# Substitutions in a minibinder against N-alpha-acetyltransferase 40

The target is N-alpha-acetyltransferase 40 from Betaproteobacteria.

Target sequence: MSTDAFTADTEHADTRPQPPAASRNGAFSLHPILVSDPELEYCLQLAHQNMSPYLERRGEQFSDGRWREFAPHSEFYLIVDDLDLTHAHVGFVSVRHDPDCPLALHIGDVQIEATQQNRGAGSTALQSVEHLAQSRGLSELTLNVFRDNPALRLYERFGFQLIDTQFYKYKMRKTL

Starting binder: MIILPGMKIVENLDDDDYIETDSEEDLKKVKKEFEEVKKEESEKNPELKFDVEMEFFYSEKDGKYYARNRLRVRR

Folding the sequences together gives this model.
């Protein structure tokens, strides 16, 4: 599962000053898709593009086949910029059940297009997933992140805490 | 951490990742690298206590050696 370095948008998103309110752009919303929808190929291509550098750094290659094998275990949502009608979507997020944390919604992917980064889409996606988990009566969020992914700082600020460490990835959890 | 030459990460959906290798000697390198991970995490988080899990095995079906290592934060 190479979903740990998911959110290029969150690489340094929360370490940068927010622009003044008058200069803010975008309002993002999540739009569900089915794994049988053609938009799943967009999700795969974006995950492939964003994750390949992390995997290649470690001598591995992103596997489209393995990603597709795992996709049916997840629910997928496109991230849409509600204020920019010229761009259909800016990324996606996927969620699934975490069998090791039965009260958690597990975030499998948060992927933002490179040209759409640093606009708050990743943070908004995390907030939306939190609301989704609460609406289902769940009380936790979990995720995995590469230990060298700058998004770790965003997750820490969003309230995630470390619960497991492996060679190159953390598992983190937020209590809602 | 850098994956050593000749080793492969085997990812699982909701389970621990394994390091896969053809060489039993590589398991010693994996153990050494994980000791460094434990040291680094203890220095970053001196207030946390970790339960260490290490598993090494050979799979006759695959003809490969495997390592699984995890630091769990103790509650």
């Amino acid at each position: 599962m190479s979903t740990d370095a998911f959110t290029a948008d969150t690489e340094h998103a929360d370490t940068r000053p927010q622009p003044p309110a008058a200069s803010r752009n975008g309002a993002f919303s999540l739009h569900p898709i089915l794994v049988s929808d053609p938009e799943l190929e967009y999700c795969l291509q974006l995950a492939h593009q964003n994750m390949s550098p992390y995997l290649e750094r470690r001598g591995e290659q992103f596997s489209d086949g393995r990603w597709r094998e795992f996709a049916p275990h997840s629910e997928f949502y496109l991230i849409v910029d509600d204020l920019d009608l010229t761009h259909a979507h800016v990324g996606f997020v996927s969620v699934r059940h975490d069998p090791d944390c039965p009260l958690a919604l597990h975030i499998g992917d948060v992927q933002i297009e490179a040209t759409q980064q640093n606009r708050g889409a990743g943070s908004t996606a995390l907030q939306s997933v939190e609301h989704l988990a609460q609406s289902r009566g769940l009380s936790e969020l979990t995720l995995n992140v590469f230990r060298d992914n700058p998004a770790l700082r965003l997750y820490e600020r969003f309230g995630f805490q470390l619960i497991d460490t492996q060679f190159y990835k953390y598992k983190m959890r937020k209590t809602l | 951490m850098i994956i050593l030459p000749g080793m492969k990460i085997v990812e699982n959906l909701d389970d621990d990742d394994y390091i896969e290798t053809d060489s039993e000697e590589d398991l010693k390198k994996v153990k050494k690298e994980f000791e460094e991970v434990k040291k680094e995490e203890s220095e970053k988080n001196p207030e946390l206590k970790f339960d260490v899990e290490m598993e090494f095995f050979y799979s006759e079906k695959d003809g490969k050696y495997y390592a699984r290592n995890r630091l769990r934060v103790r509650r």

All structures here are computer models of the complex, and every outcome is a prediction rather than a measurement.

## Lys44Leu

Problem: The starting binder is the reference, the best design so far. What does Lys44Leu do in its helix?

Solution: The variant is predicted to be damaging. Lys44 lies near the like-charged target Arg147, but hydrogen-bonds to target Tyr170. Leucine only grazes both, so the lost bond may outweigh any relief from repulsion.

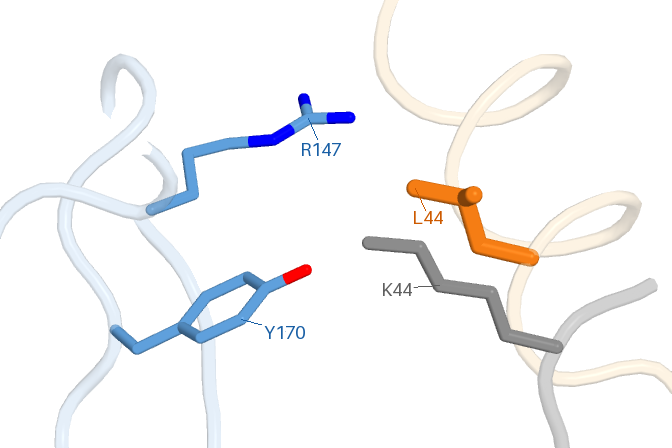
Lys44Leu beside target Arg147 and Tyr170, with the old side chain gray, the new one orange and target residues blue. These views use one predicted model apiece and draw its polar contacts as dashes; only those that persist from model to model count as bonds in the text.

## Ile9Ser

Problem: How does Ile9Ser fare in the binder's first strand?

Solution: Severe damage is predicted. Ile9 rests against target Tyr168 and hydrogen-bonds through its backbone to target Glu60. With serine, the binder cannot be placed reliably, suggesting that nonpolar bulk helps seat this strand.

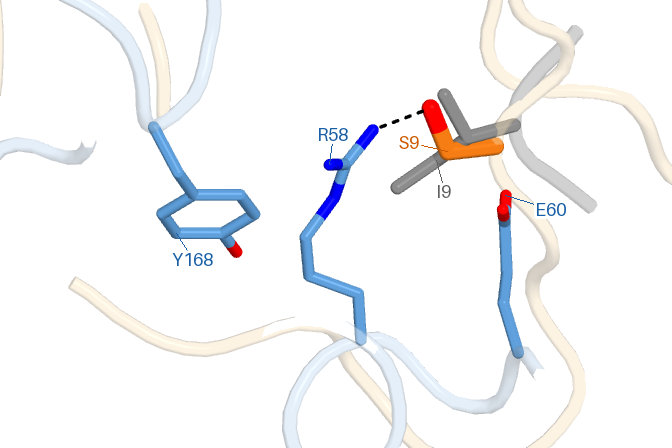
Ile9Ser with target Arg58, Glu60 and Tyr168.

## Glu33Leu

Problem: What follows from Glu33Leu in the binder's helix?

Solution: It is predicted to be advantageous and becomes the reference. Neither side chain contacts the target consistently, so the effect may be indirect. Binder Met1 and Glu11 gain contact with target Tyr168, while target Phe167 gains binder Ile9 and loses Val30 and Asn69.

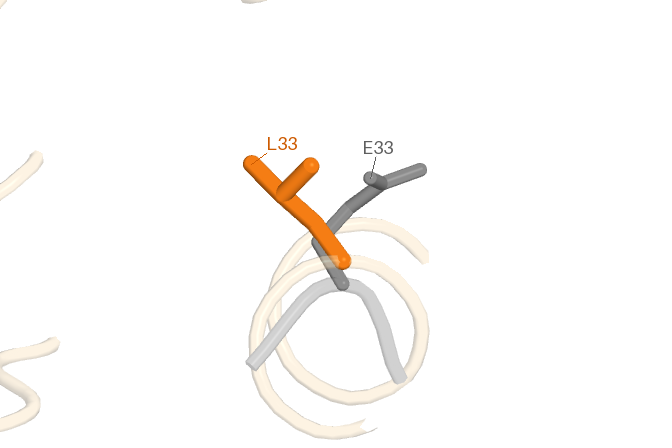
Glu33Leu, with no target residue near enough to draw.

## Asp17Gln

Problem: Can the binder's second strand take Asp17Gln?

Solution: The prediction is a damaging result. Asp17 forms a salt bridge with target Lys169. Neutral glutamine instead hydrogen-bonds to the target backbone at Phe167 and Tyr168, and the binder moves, breaking its Glu40 bridge to target Arg147. The charge probably matters.

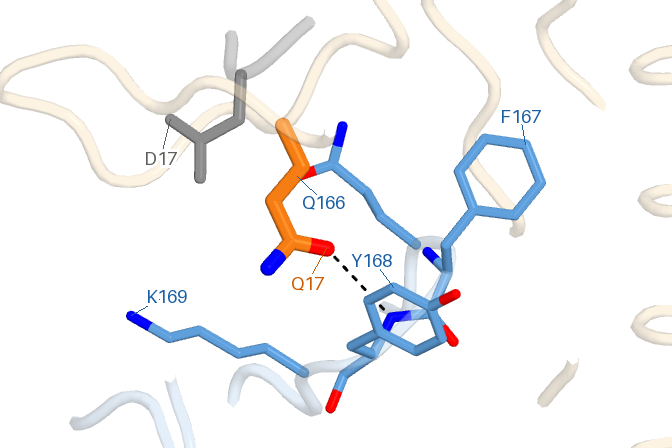
Asp17Gln with target Gln166, Phe167, Tyr168 and Lys169.

## Leu13Glu

Problem: What happens with Leu13Glu, in the loop between the binder's first two strands?

Solution: It is predicted to be tolerated, and the reference stays. Leucine lies against target Phe70 and His73, whereas glutamate turns to target Met1, adding a bond between backbones. That may offset the backbone bonds lost by binder Ile9 and Glu11.

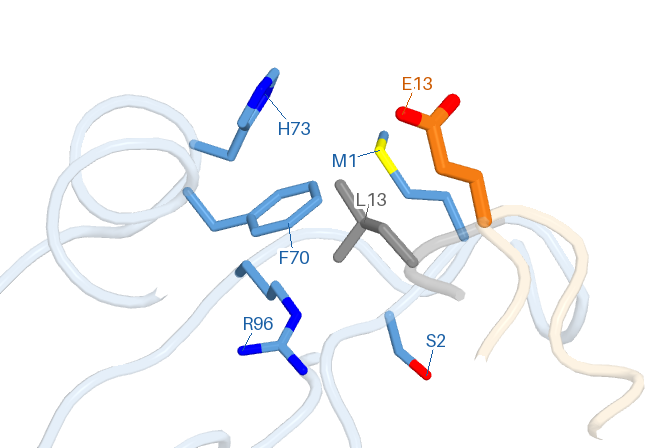
Leu13Glu with target Met1, Phe70, His73 and Arg96.

## Ile2Tyr

Problem: Does Ile2Tyr matter in the binder's N-terminal loop?

Solution: The substitution is predicted to be tolerated, without gain, and is not kept. Tyrosine leans on target Arg57, which isoleucine only brushes, but this contact apparently adds little.

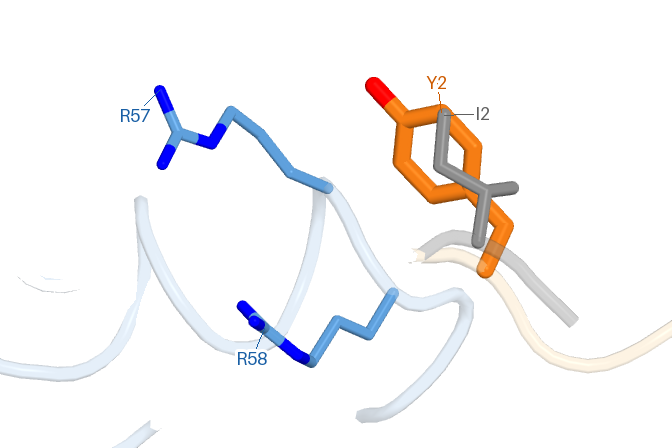
Ile2Tyr with target Arg57 and Arg58.

## Asp14Tyr

Problem: How does Asp14Tyr fare just before the binder's second strand?

Solution: An advantage is predicted, making this the new reference. Aspartate scarcely reaches target Pro99. Tyrosine settles against it and target His73, also hydrogen-bonding to the histidine. A broad aromatic face plausibly suits these rings better than a small charged group.

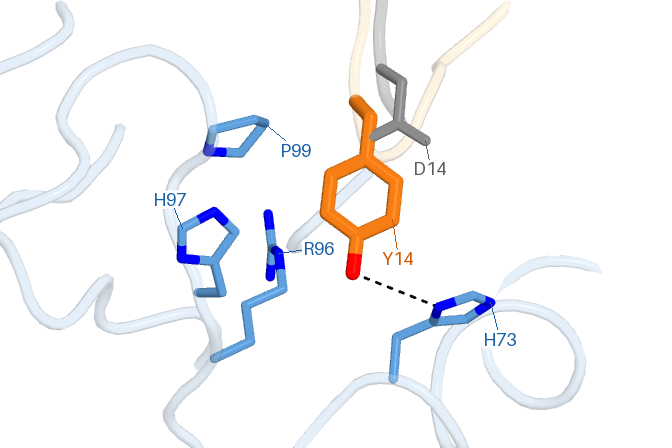
Asp14Tyr with target His73, Arg96, His97 and Pro99.

## Leu48Met/Arg75Tyr

Problem: What does Leu48Met/Arg75Tyr do, in a binder loop and at its C-terminus?

Solution: The pair is predicted to be tolerated and leaves the reference unchanged. Either residue at binder position 48 only skims target Leu162. Tyr75 removes a positive charge near target Arg173 and hydrogen-bonds to the Leu162 backbone, with no evident net benefit.

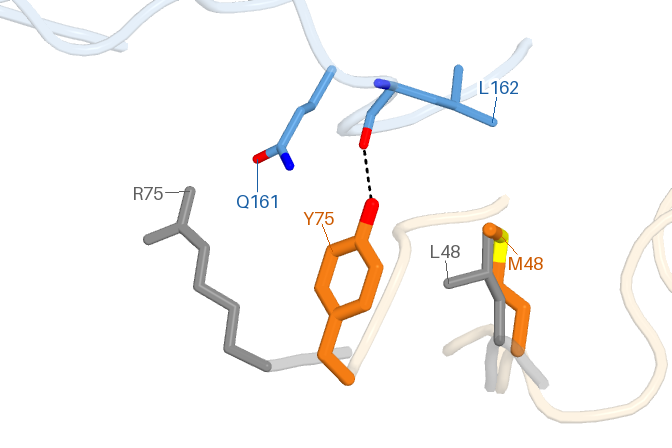
Leu48Met/Arg75Tyr with target Gln161 and Leu162, the old binder overlaid on the new pose.

## Glu41Gln

Problem: What is the effect of Glu41Gln in the binder's helix?

Solution: It is predicted to be highly damaging. Glutamine preserves the hydrogen bond and packing with target Tyr170, but loses the salt bridge to target Arg147. Binder Ile9 also loses some packing. Because the side chains are so similar in shape, charge is the likely cause.

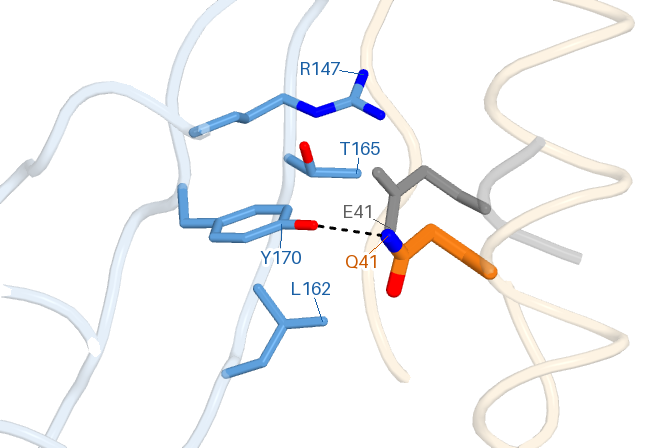
Glu41Gln with target Arg147, Leu162, Thr165 and Tyr170.

## Arg75Met

Problem: What about Arg75Met alone, at the binder's C-terminus?

Solution: Methionine is predicted to be tolerated, and the reference stands. It removes the like-charge pairing with target Arg173 and makes only glancing contact there. As with tyrosine, relieving this repulsion seems to matter little.

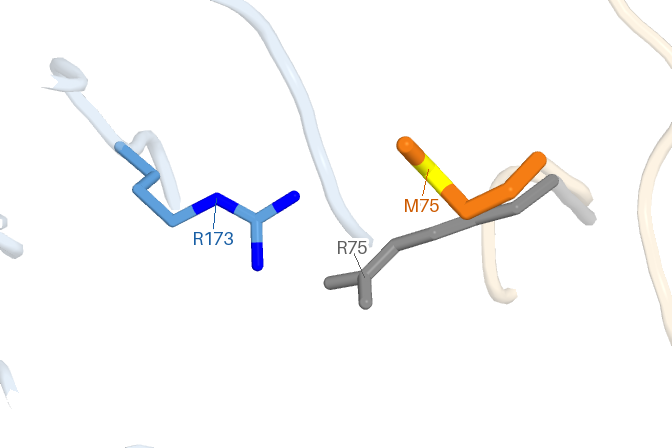
Arg75Met with target Arg173.

## Leu4Lys

Problem: How does the binder's N-terminal loop respond to Leu4Lys?

Solution: The predicted effect is neutral, so Leu4 remains. Neither side chain holds a lasting contact with the target here, which may explain why the added charge is tolerated.

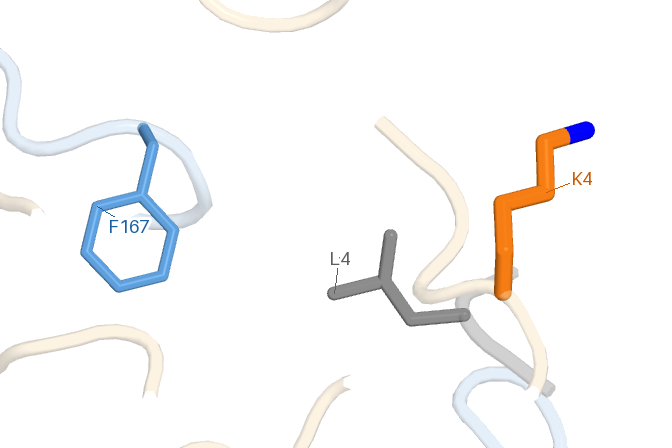
Leu4Lys with target Phe167.

## Leu13Glu/Ile19Val

Problem: What does Leu13Glu/Ile19Val do, in the binder's loop and second strand?

Solution: Together they are predicted to be advantageous, and both enter the reference. Glu13 retains leucine's contacts with target Phe70 and His73, but not with target Met1 and Arg96. Val19, like isoleucine, touches target Phe167, and binder Leu4 now meets Phe167 and Tyr168. Leu13Glu alone was neutral on an earlier reference and Ile19Val is untested alone, so neither can take the credit.

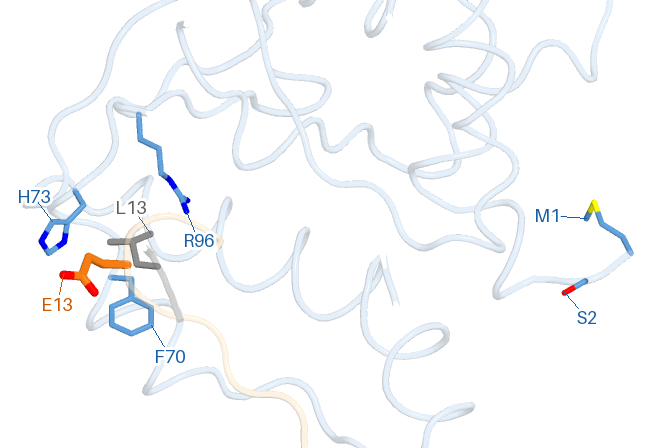
Leu13Glu with target Met1, Phe70, His73 and Arg96.

## Met54Ser/Arg72Lys

Problem: How does Met54Ser/Arg72Lys fare in the binder's third and fourth strands?

Solution: The variant is predicted to be tolerated but does not replace the reference. Binder position 54 stays clear of the interface. Lys72 touches target Asp164 without arginine's salt bridge, so that bridge appears dispensable.

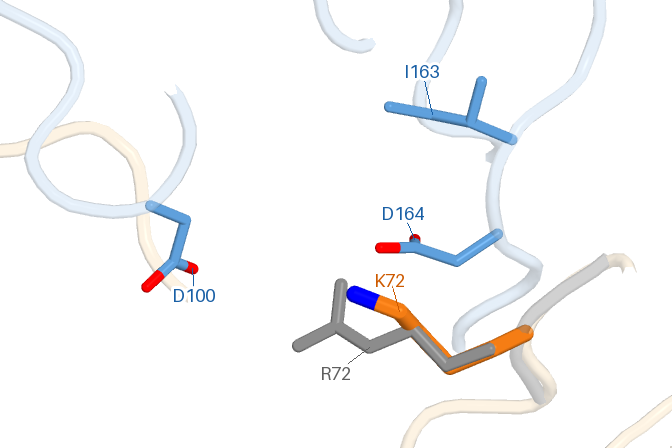
Arg72Lys with target Asp100, Ile163 and Asp164.

## Asp15Gly/Val30Ala

Problem: What comes of Asp15Gly/Val30Ala, in the binder's second strand and helix?

Solution: This combination is predicted to be damaging. Asp15 hydrogen-bonds to target His106 and Asn144 and forms a salt bridge with target Lys169, whereas glycine offers only backbone bonds. Alanine gives up most of valine's contact with target Phe167. Either loss could be responsible.

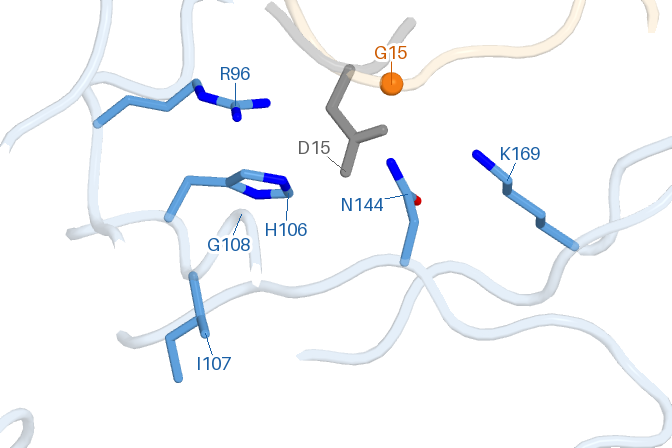
Asp15Gly with target Arg96, His106, Asn144 and Lys169.

## Val30Ala/Lys32Glu

Problem: And Val30Ala/Lys32Glu, both in the binder's helix?

Solution: The pair is predicted to be strongly damaging. Ala30 again hardly reaches target Phe167, and binder Ile2 and Leu4 lose contact with target Phe167 and Tyr168, respectively. Binder position 32 has no persistent target contact either way. Val30Ala is a suspect in both variants, but it is never isolated, and contacts do not explain the larger loss here.

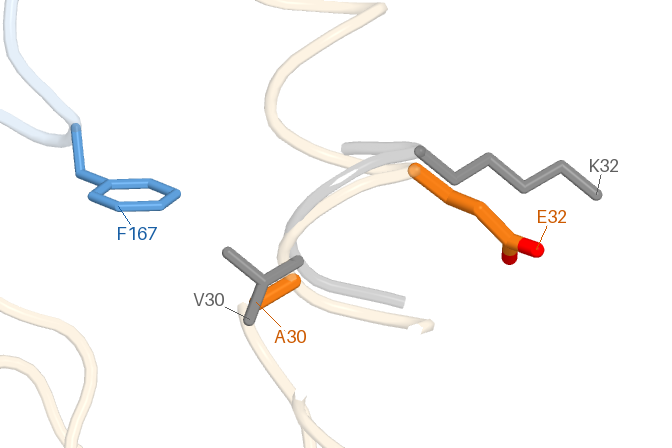
Val30Ala/Lys32Glu with target Phe167.

## Ile9Thr/Tyr14Met

Problem: What does Ile9Thr/Tyr14Met do in the binder's first strand and following loop?

Solution: Damage is predicted. Threonine adds a hydrogen bond to target Glu60 and keeps target Tyr168, but loses target Phe167. Methionine retains target Pro99 and spreads to target Arg96, Asp98 and His106, while binder Asp15 loses its side-chain bond to target Asn144. The result fits a nonpolar preference at binder position 9, though either substitution could contribute.

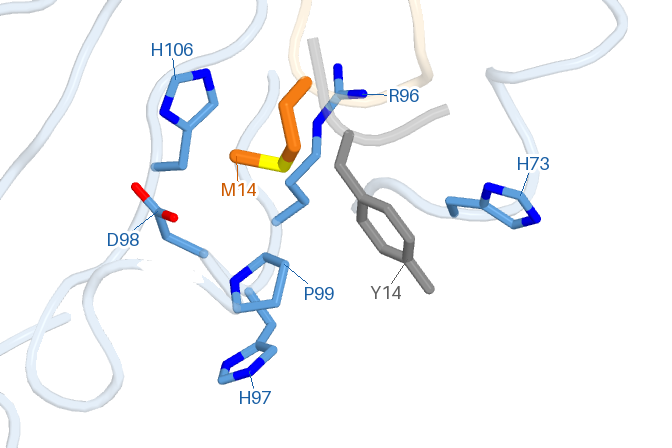
Tyr14Met with target His73, Arg96, Asp98, Pro99 and His106.

## Glu13Ser

Problem: How does Glu13Ser fare in that same binder loop?

Solution: It is predicted to be damaging, so glutamate stays. Both residues touch target Phe70 and His73, and the contacts offer no clear explanation. Since leucine and glutamate both serve here, serine may simply be too short.

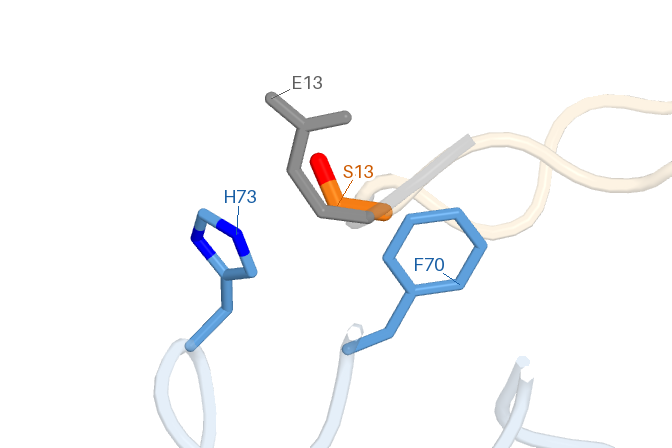
Glu13Ser with target Phe70 and His73.

## The final design

The best design carries Leu13Glu/Asp14Tyr/Ile19Val/Glu33Leu. It is predicted to be far better than the start, with a confidently modeled interface.

Final binder: MIILPGMKIVENEYDDDYVETDSEEDLKKVKKLFEEVKKEESEKNPELKFDVEMEFFYSEKDGKYYARNRLRVRR

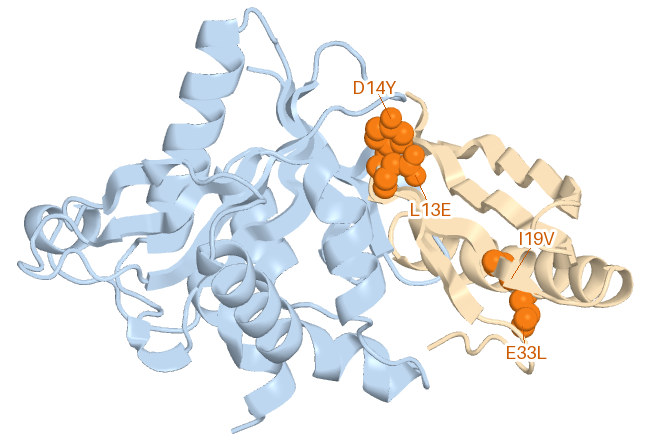
The final complex, with the target pale blue, the binder pale orange and side chains that differ from the start as orange spheres.

## What this target wants

The predictions favor nonpolar cover for the target loop bearing Phe167 and Tyr168. Binder Ile9 meets both rings, and Val19, Val30, Leu33 and Phe34 help surround Phe167. Nearby, the backbone of binder Leu71 and Val73 pairs with the target strand at Thr165 and Ile163.

They also favor acidic binder residues facing the target's positive charges: Glu41 toward Arg147, and Asp17, probably with Asp15, toward Lys169. Binder position 44 appears to want a hydrogen-bonding partner for target Tyr170. Tyrosine suits binder position 14, beside target Pro99, and position 13 seems to need more than serine against target Phe70 and His73.

The models argue against neutralizing binder Glu41 or Asp17, placing a small polar residue at position 9 and, less certainly, shrinking Val30. The substitutions tried at binder positions 2, 4, 48, 54, 72 and 75 make little predicted difference.